# Minibinder mutants against a cytosolic protein from Bacillota

The target is a cytosolic protein from Bacillota, or possibly one domain of it.

Target sequence: MQNHTHAHQKQVTNRLSRIEGHVRSIKQMAAEGRDCPEILLQIAAARKALDNAAKLILKDHLEHCLIHAVNEGKQEKFLKDLQEAIDHYIK

Starting binder: SPHRPLGELVLKILKKMAAAGNKKFLEVVLAASQIYLAMLIGDDADNTDEIQVWKELIEEQKKLIAGV

This is the structural model for those sequences.
């Protein structure tokens, strides 16, 4: 069934929405001329939040997308897409 | 680890790929699993239990590859 996929998408979307709002706040701080150290701390926090979202996406891919791909006979496409994503993310 | 049903399903699939001789599939999945583990270790949060789970899964993947 699709229940896990919907819950995972919602979890990822909710995290990204919070990060979007956080980045918008950082933009406002910069426009207002807030202190550079203050802005840098907020950027570091937003970056950590993005890495955490990427962790969730990778975990789900390894645990759920792998199972679906093999069951549907699409393991070759799964491997190609996974390899490309890893290469681009880690670079 | 009888209390980790998702890990059991993943490992079952990996054993199926090993039986089919699909070593490349196992190697790419191992590489991705190792990257995920590195992300867990590099996180500031306490991920001790999950780190152990993924370490065990990675060891099982290495055994499967060695048998192919």

All structures and changes in binding described here are computed predictions, and none is confirmed by measurement.

## 1. V28Y

V28Y is flagged as probably binding more loosely than the starting binder, which remains the working design. V28, on binder helix 2, rests against target L79 and L82. The mutant cannot be placed reliably on the target, so its contacts are unknown. A tyrosine ring may be too bulky for a spot that suits a small aliphatic side chain.

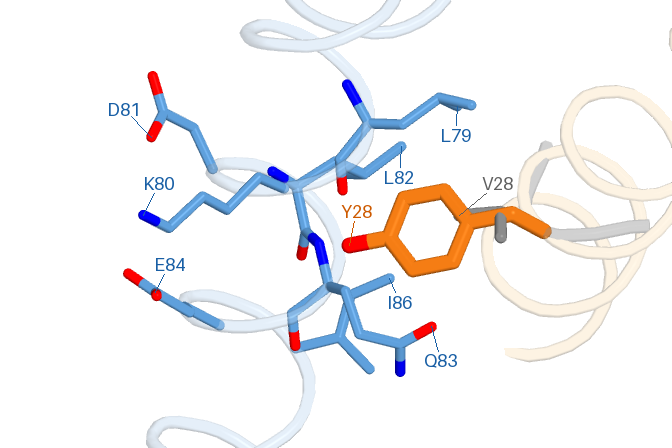
V28Y laid onto the earlier design's pose near target L79, L82 and Q83, with the old side chain gray, the new one orange and target residues blue. The close-ups each come from a single predicted structure, whose polar contacts are dashed; only those that persist from model to model count as bonds in the text.

## 2. I13N

When introduced into this binder, I13N is predicted to improve binding greatly, and the mutant becomes the working design. On binder helix 1, isoleucine touches target L66 and V70, whereas asparagine touches I67 and V70. Binder F25 also loses contact with target L79. These shifts do not explain why a polar side chain does so much better beside hydrophobic residues.

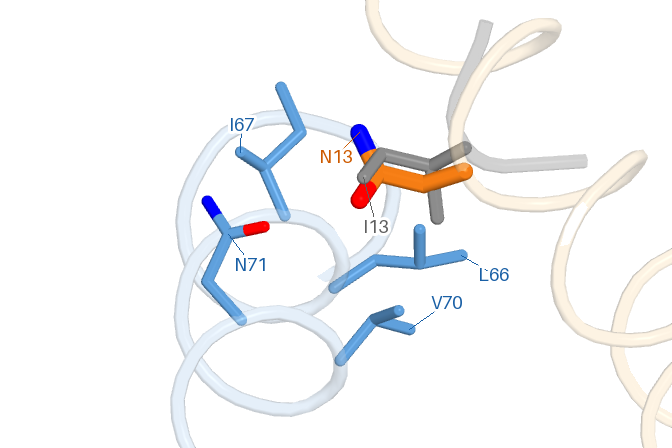
I13N beside target L66, I67, V70 and N71.

## 3. M39E

Of the working design and its M39E mutant, the better predicted binder is by far the working design. M39, on binder helix 2, lies against target K55, L58 and Y89, and glutamate keeps only K55. Contacts also shift along binder helix 1, and binder W54 loses target E63. The likely cost is lost hydrophobic packing, with no salt bridge to the lysine in return.

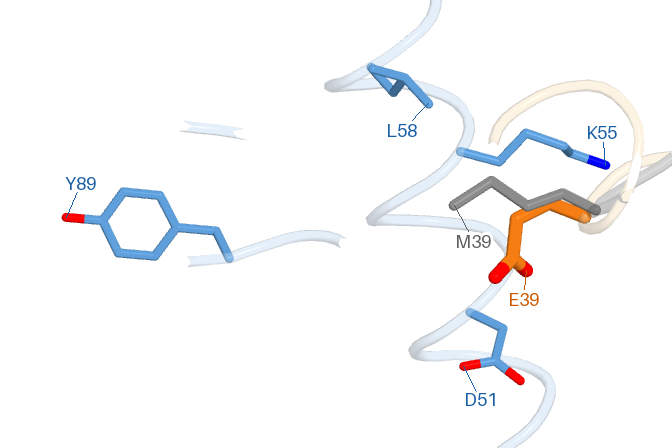
M39E with target D51, K55, L58 and Y89.

## 4. L9K

L9K leaves predicted binding about as strong as before and is not kept. L9, on binder helix 1, leans on target I67, which lysine only grazes, and binder F25 loses contact with target V70. Position 9 seems peripheral enough to accept a charge.

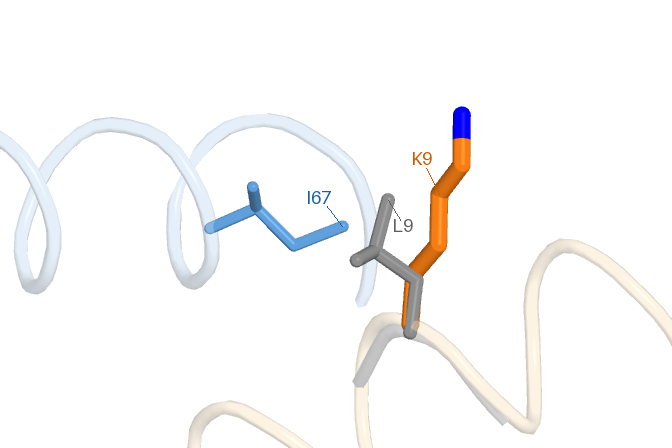
L9K next to target I67.

## 5. E50D

Per the model, E50D probably impairs recognition of the target severely, so E50 stays. This glutamate on binder helix 3 forms a salt bridge with target K59, although it also lies near the like charge of target E63. The mutant has no dependable docked structure. Aspartate keeps the charge but is one methylene shorter, so reach may be what matters.

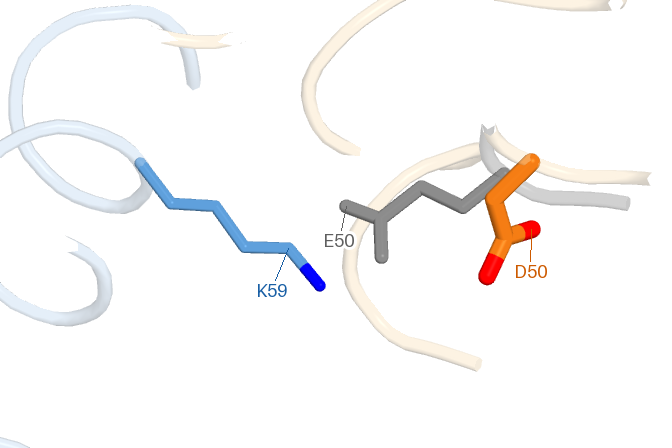
E50D laid onto the earlier design's pose, with target K59.

## 6. W54N

Carrying W54N, the binder is expected to attach much less firmly, and the mutation is dropped. W54, on binder helix 3, covers target L62 and E63. Asparagine makes no lasting contact with the target, and binder Y36 loses target L62. The small amide presumably cannot replace the broad surface of the indole ring.

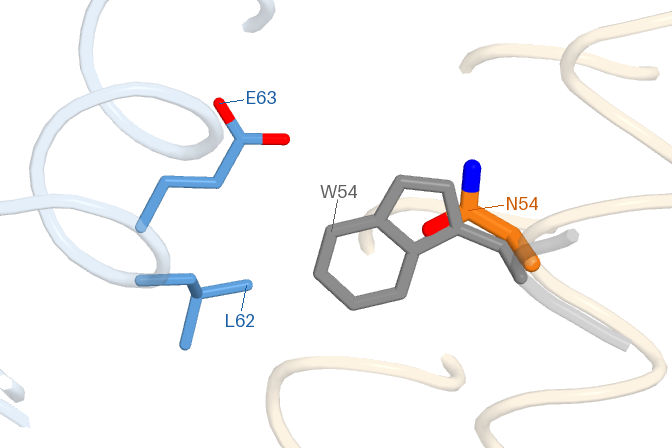
W54N with target L62 and E63.

## 7. W54Y

W54Y comes out as probably indistinguishable from the working design in predicted binding, and W54 is retained. Tyrosine trades the packing against target L62 and E63 for a hydrogen bond to E63. Set beside W54N, this suggests that the position needs a side chain large enough to reach the target, and that either ring serves.

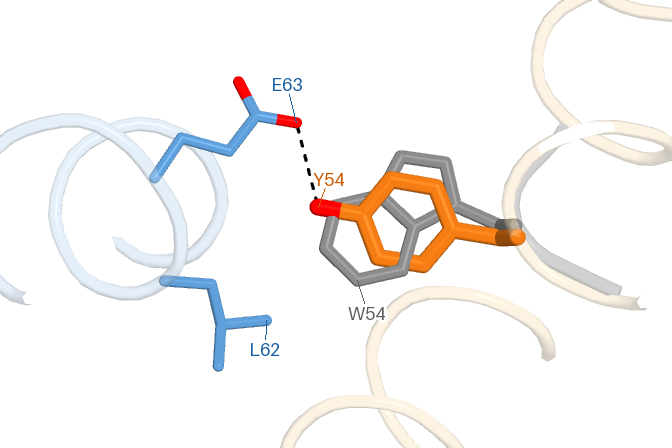
W54Y with target L62 and E63.

## 8. M17E

Introducing M17E impairs modelled binding, so the working design is unchanged. M17, on binder helix 1, contacts target V70 and Q75. Glutamate keeps both and adds a hydrogen bond to Q75, while binder V28 loses target Q83. The new bond may not repay the cost of partly burying a charge beside a valine.

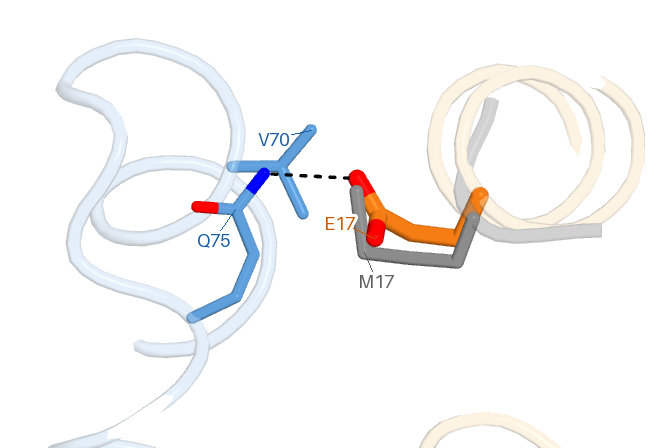
M17E beside target V70 and Q75.

## 9. L6M

Between the working design and the L6M mutant, the prediction favors the mutant, and L6M joins I13N in the working design. Both side chains, on binder helix 1, sit against target E63 and H64. Elsewhere, binder V10 loses target I67 and binder F25 loses target V70. Flexible methionine may fit this polar surface more easily, but the contacts do not account for the gain.

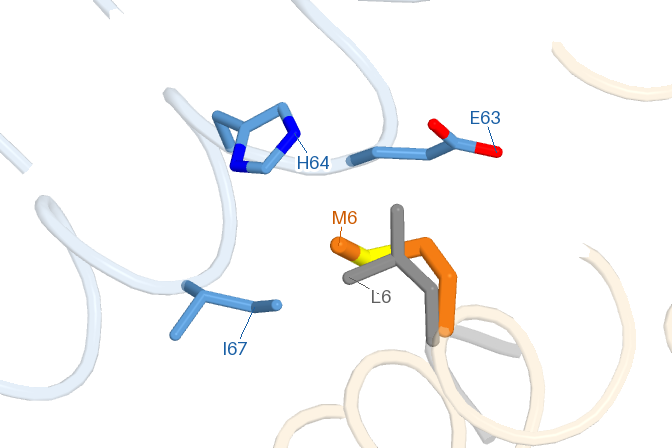
L6M with target E63, H64 and I67.

## 10. V10L

V10L makes for a much weaker predicted binder and is set aside. V10, on binder helix 1, touches target E63, whereas leucine meets target L66 instead. Although this pairs two hydrophobic residues, the extra bulk may prevent the helix from seating closely.

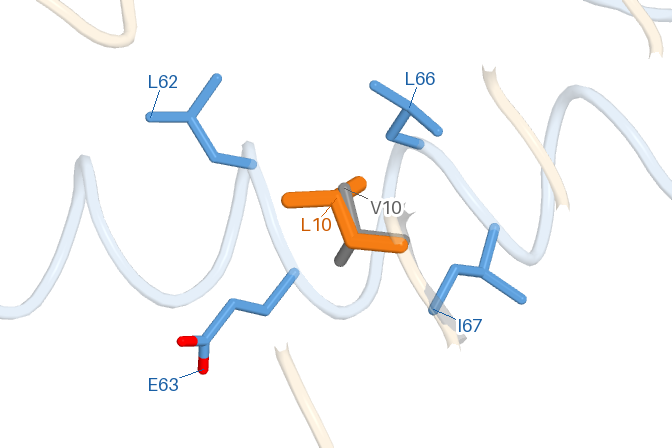
V10L among target L62, E63, L66 and I67.

## 11. D43S

According to the model, D43S probably leaves recognition of the target intact, and it is not carried forward. D43, in a binder loop, forms a salt bridge with target K55, and serine hydrogen-bonds to the same lysine. A neutral polar partner appears to be enough here.

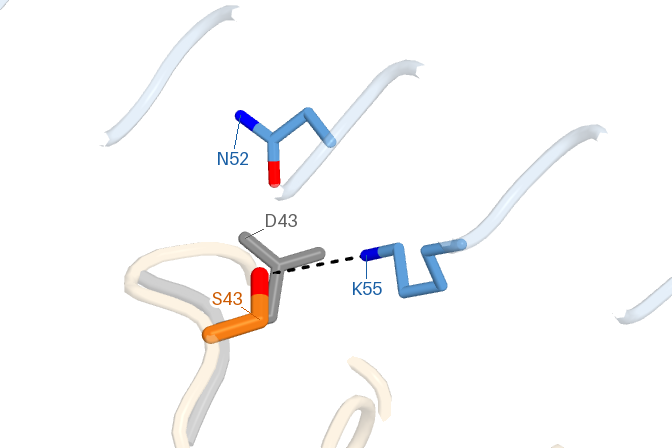
D43S near target N52 and K55.

## 12. M17L

With M17L, the binder is predicted to hold the target far less firmly, so methionine stays. Binder M17 lies against target V70 and Q75, but the mutant's placement is too uncertain to assign contacts. Hydrophobicity alone seems insufficient, and shorter, branched leucine may lack the reach or shape required.

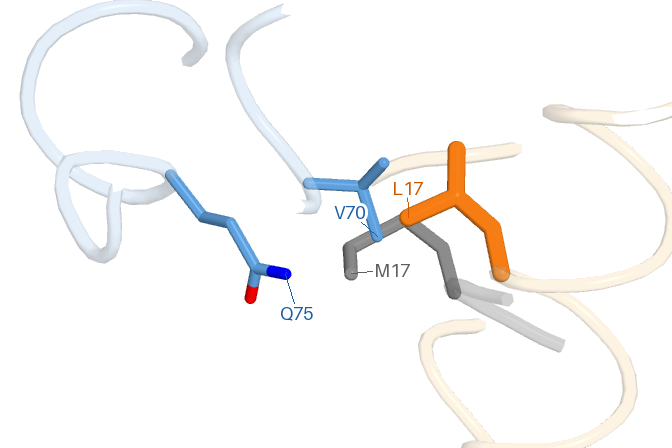
M17L beside target V70 and Q75.

## 13. M17Y

M17Y is flagged by the model as probably much looser than the working design and is not adopted. No trustworthy complex shows whether tyrosine keeps methionine's contacts with target V70 and Q75. With charged, branched and aromatic replacements all faring worse, the site appears to prefer a slender, flexible, uncharged chain.

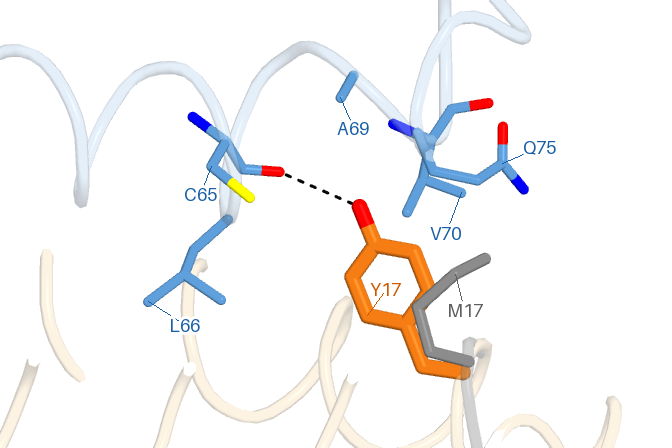
M17Y with target L66, A69, V70 and Q75.

## 14. L9K

When introduced into the working design that now includes L6M, L9K has essentially no predicted effect on binding and is again left out. Here leucine and lysine alike only brush target I67, which supports the view that binder position 9 contributes little.

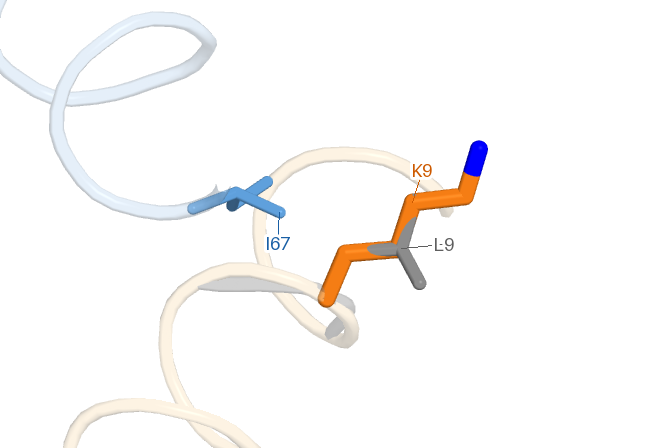
L9K alongside target I67.

## 15. F25V

Of the two, the working design and the F25V mutant, the working design is computed to bind far better and is kept. F25, on binder helix 2, nestles against target L66, Q75 and F78. The model finds no convincing arrangement for the mutant. Valine is probably too small to span the patch that the phenyl ring covers.

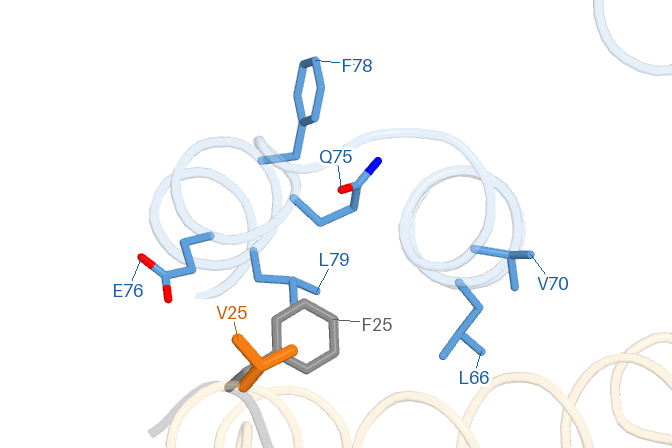
F25V among target L66, V70, Q75, F78 and L79.

## 16. V10M

V10M leaves the binder much weaker in the prediction, and valine is retained. Methionine contacts target L62 in place of E63, while binder Y36 loses its own contact with L62. Both larger replacements at binder position 10 do badly, which suggests limited room.

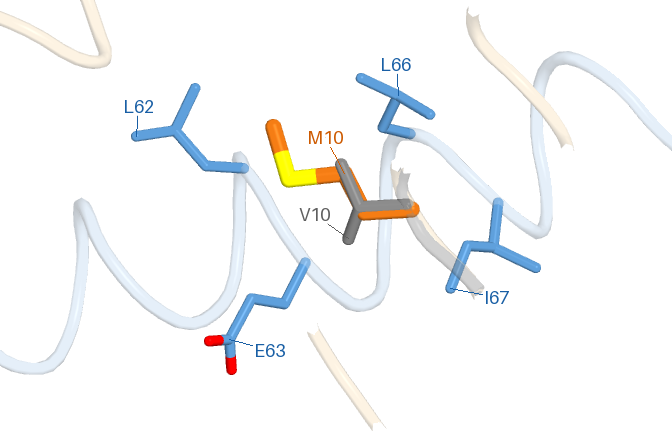
V10M among target L62, E63, L66 and I67.

## 17. F25H

Per the model, F25H probably weakens recognition sharply, so F25 stays. How this mutant docks is unresolved, as is the fate of the contacts with target L66, Q75 and F78. Histidine offers a ring, but a smaller and more polar one. Together with F25V, this points to a need for both size and hydrophobicity.

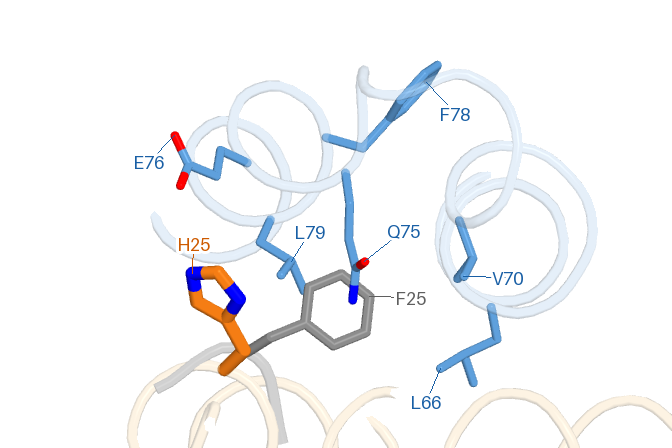
F25H among target L66, V70, Q75, F78 and L79.

## 18. I35L

Carrying I35L, the binder is expected to attach about as firmly as before, and the mutation is not taken up. I35, on binder helix 2, meets target I86 and I90, while leucine meets target L58 and I90. One aliphatic contact seems to substitute for another.

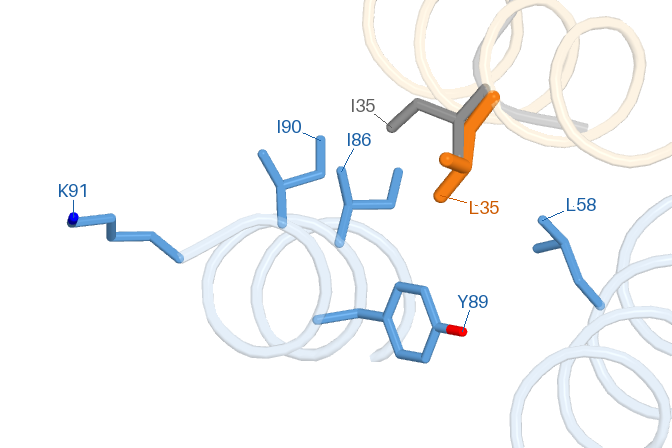
I35L with target L58, I86, Y89 and I90.

## 19. A32M

A32M is flagged as probably far looser in modelled binding than the working design and is discarded. A32, on binder helix 2, tucks against target L62, L82 and I86. The mutant yields no reliable binding geometry. Since a lone methyl group already reaches these residues, methionine plausibly pushes the helices apart.

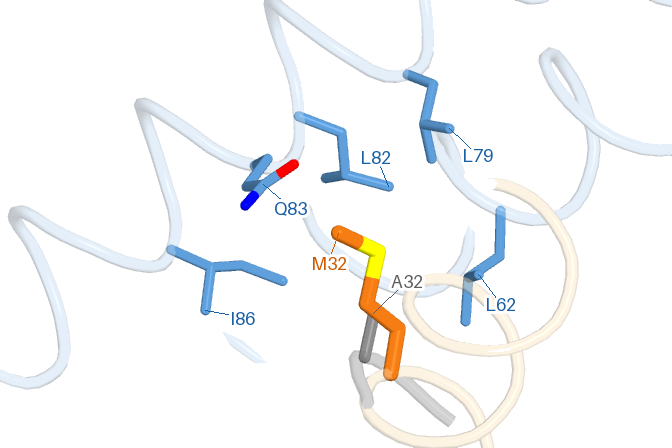
A32M among target L62, L79, L82 and I86.

## The best design

The best design of the series is I13N/L6M, which is predicted to bind far better than the starting binder.

Final sequence: SPHRPMGELVLKNLKKMAAAGNKKFLEVVLAASQIYLAMLIGDDADNTDEIQVWKELIEEQKKLIAGV

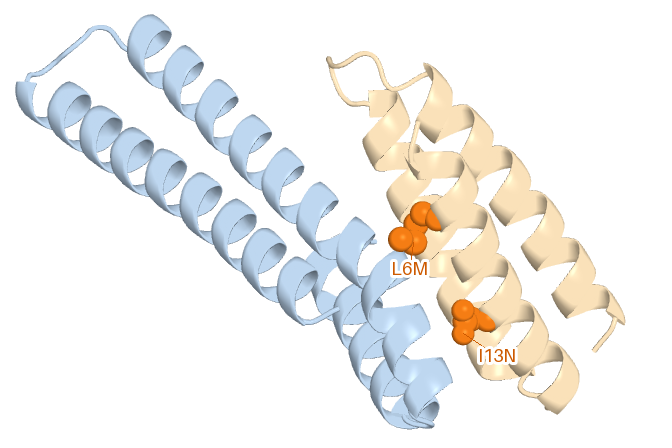
The whole final complex, with the target pale blue, the binder pale orange and the side chains changed by I13N/L6M as orange spheres.

## What the target wants from a binder

The predictions favor a closely fitted hydrophobic face on binder helix 2, set against target L58, L62, L66, F78, L79, L82, I86 and I90. On the binder, this means a large nonpolar ring at position 25, compact side chains at 28 and 32, isoleucine or leucine at 35, and methionine over glutamate at 39. Binder Y36 also lies in this face, but is not varied.

On binder helix 1, the predictions prefer methionine to leucine at 6, valine to larger residues at 10, asparagine to isoleucine at 13, and methionine to every replacement tried at 17. Position 9 accepts leucine or lysine.

On binder helix 3, they favor glutamate at 50, reaching target K59, and tryptophan or tyrosine at 54, beside target E63. In the binder loop, aspartate or serine at 43 can partner target K55, while the untested D44 pairs with target K48.

The changes to avoid in the binder are added bulk at 10, 28 and 32, negative charge at 17 and 39, leucine or tyrosine at 17, and side chains too small to fill or span the gap at 25, 50 and 54. Chemical similarity is no guarantee, as V10L, M17L and E50D all look conservative and all bring large predicted losses.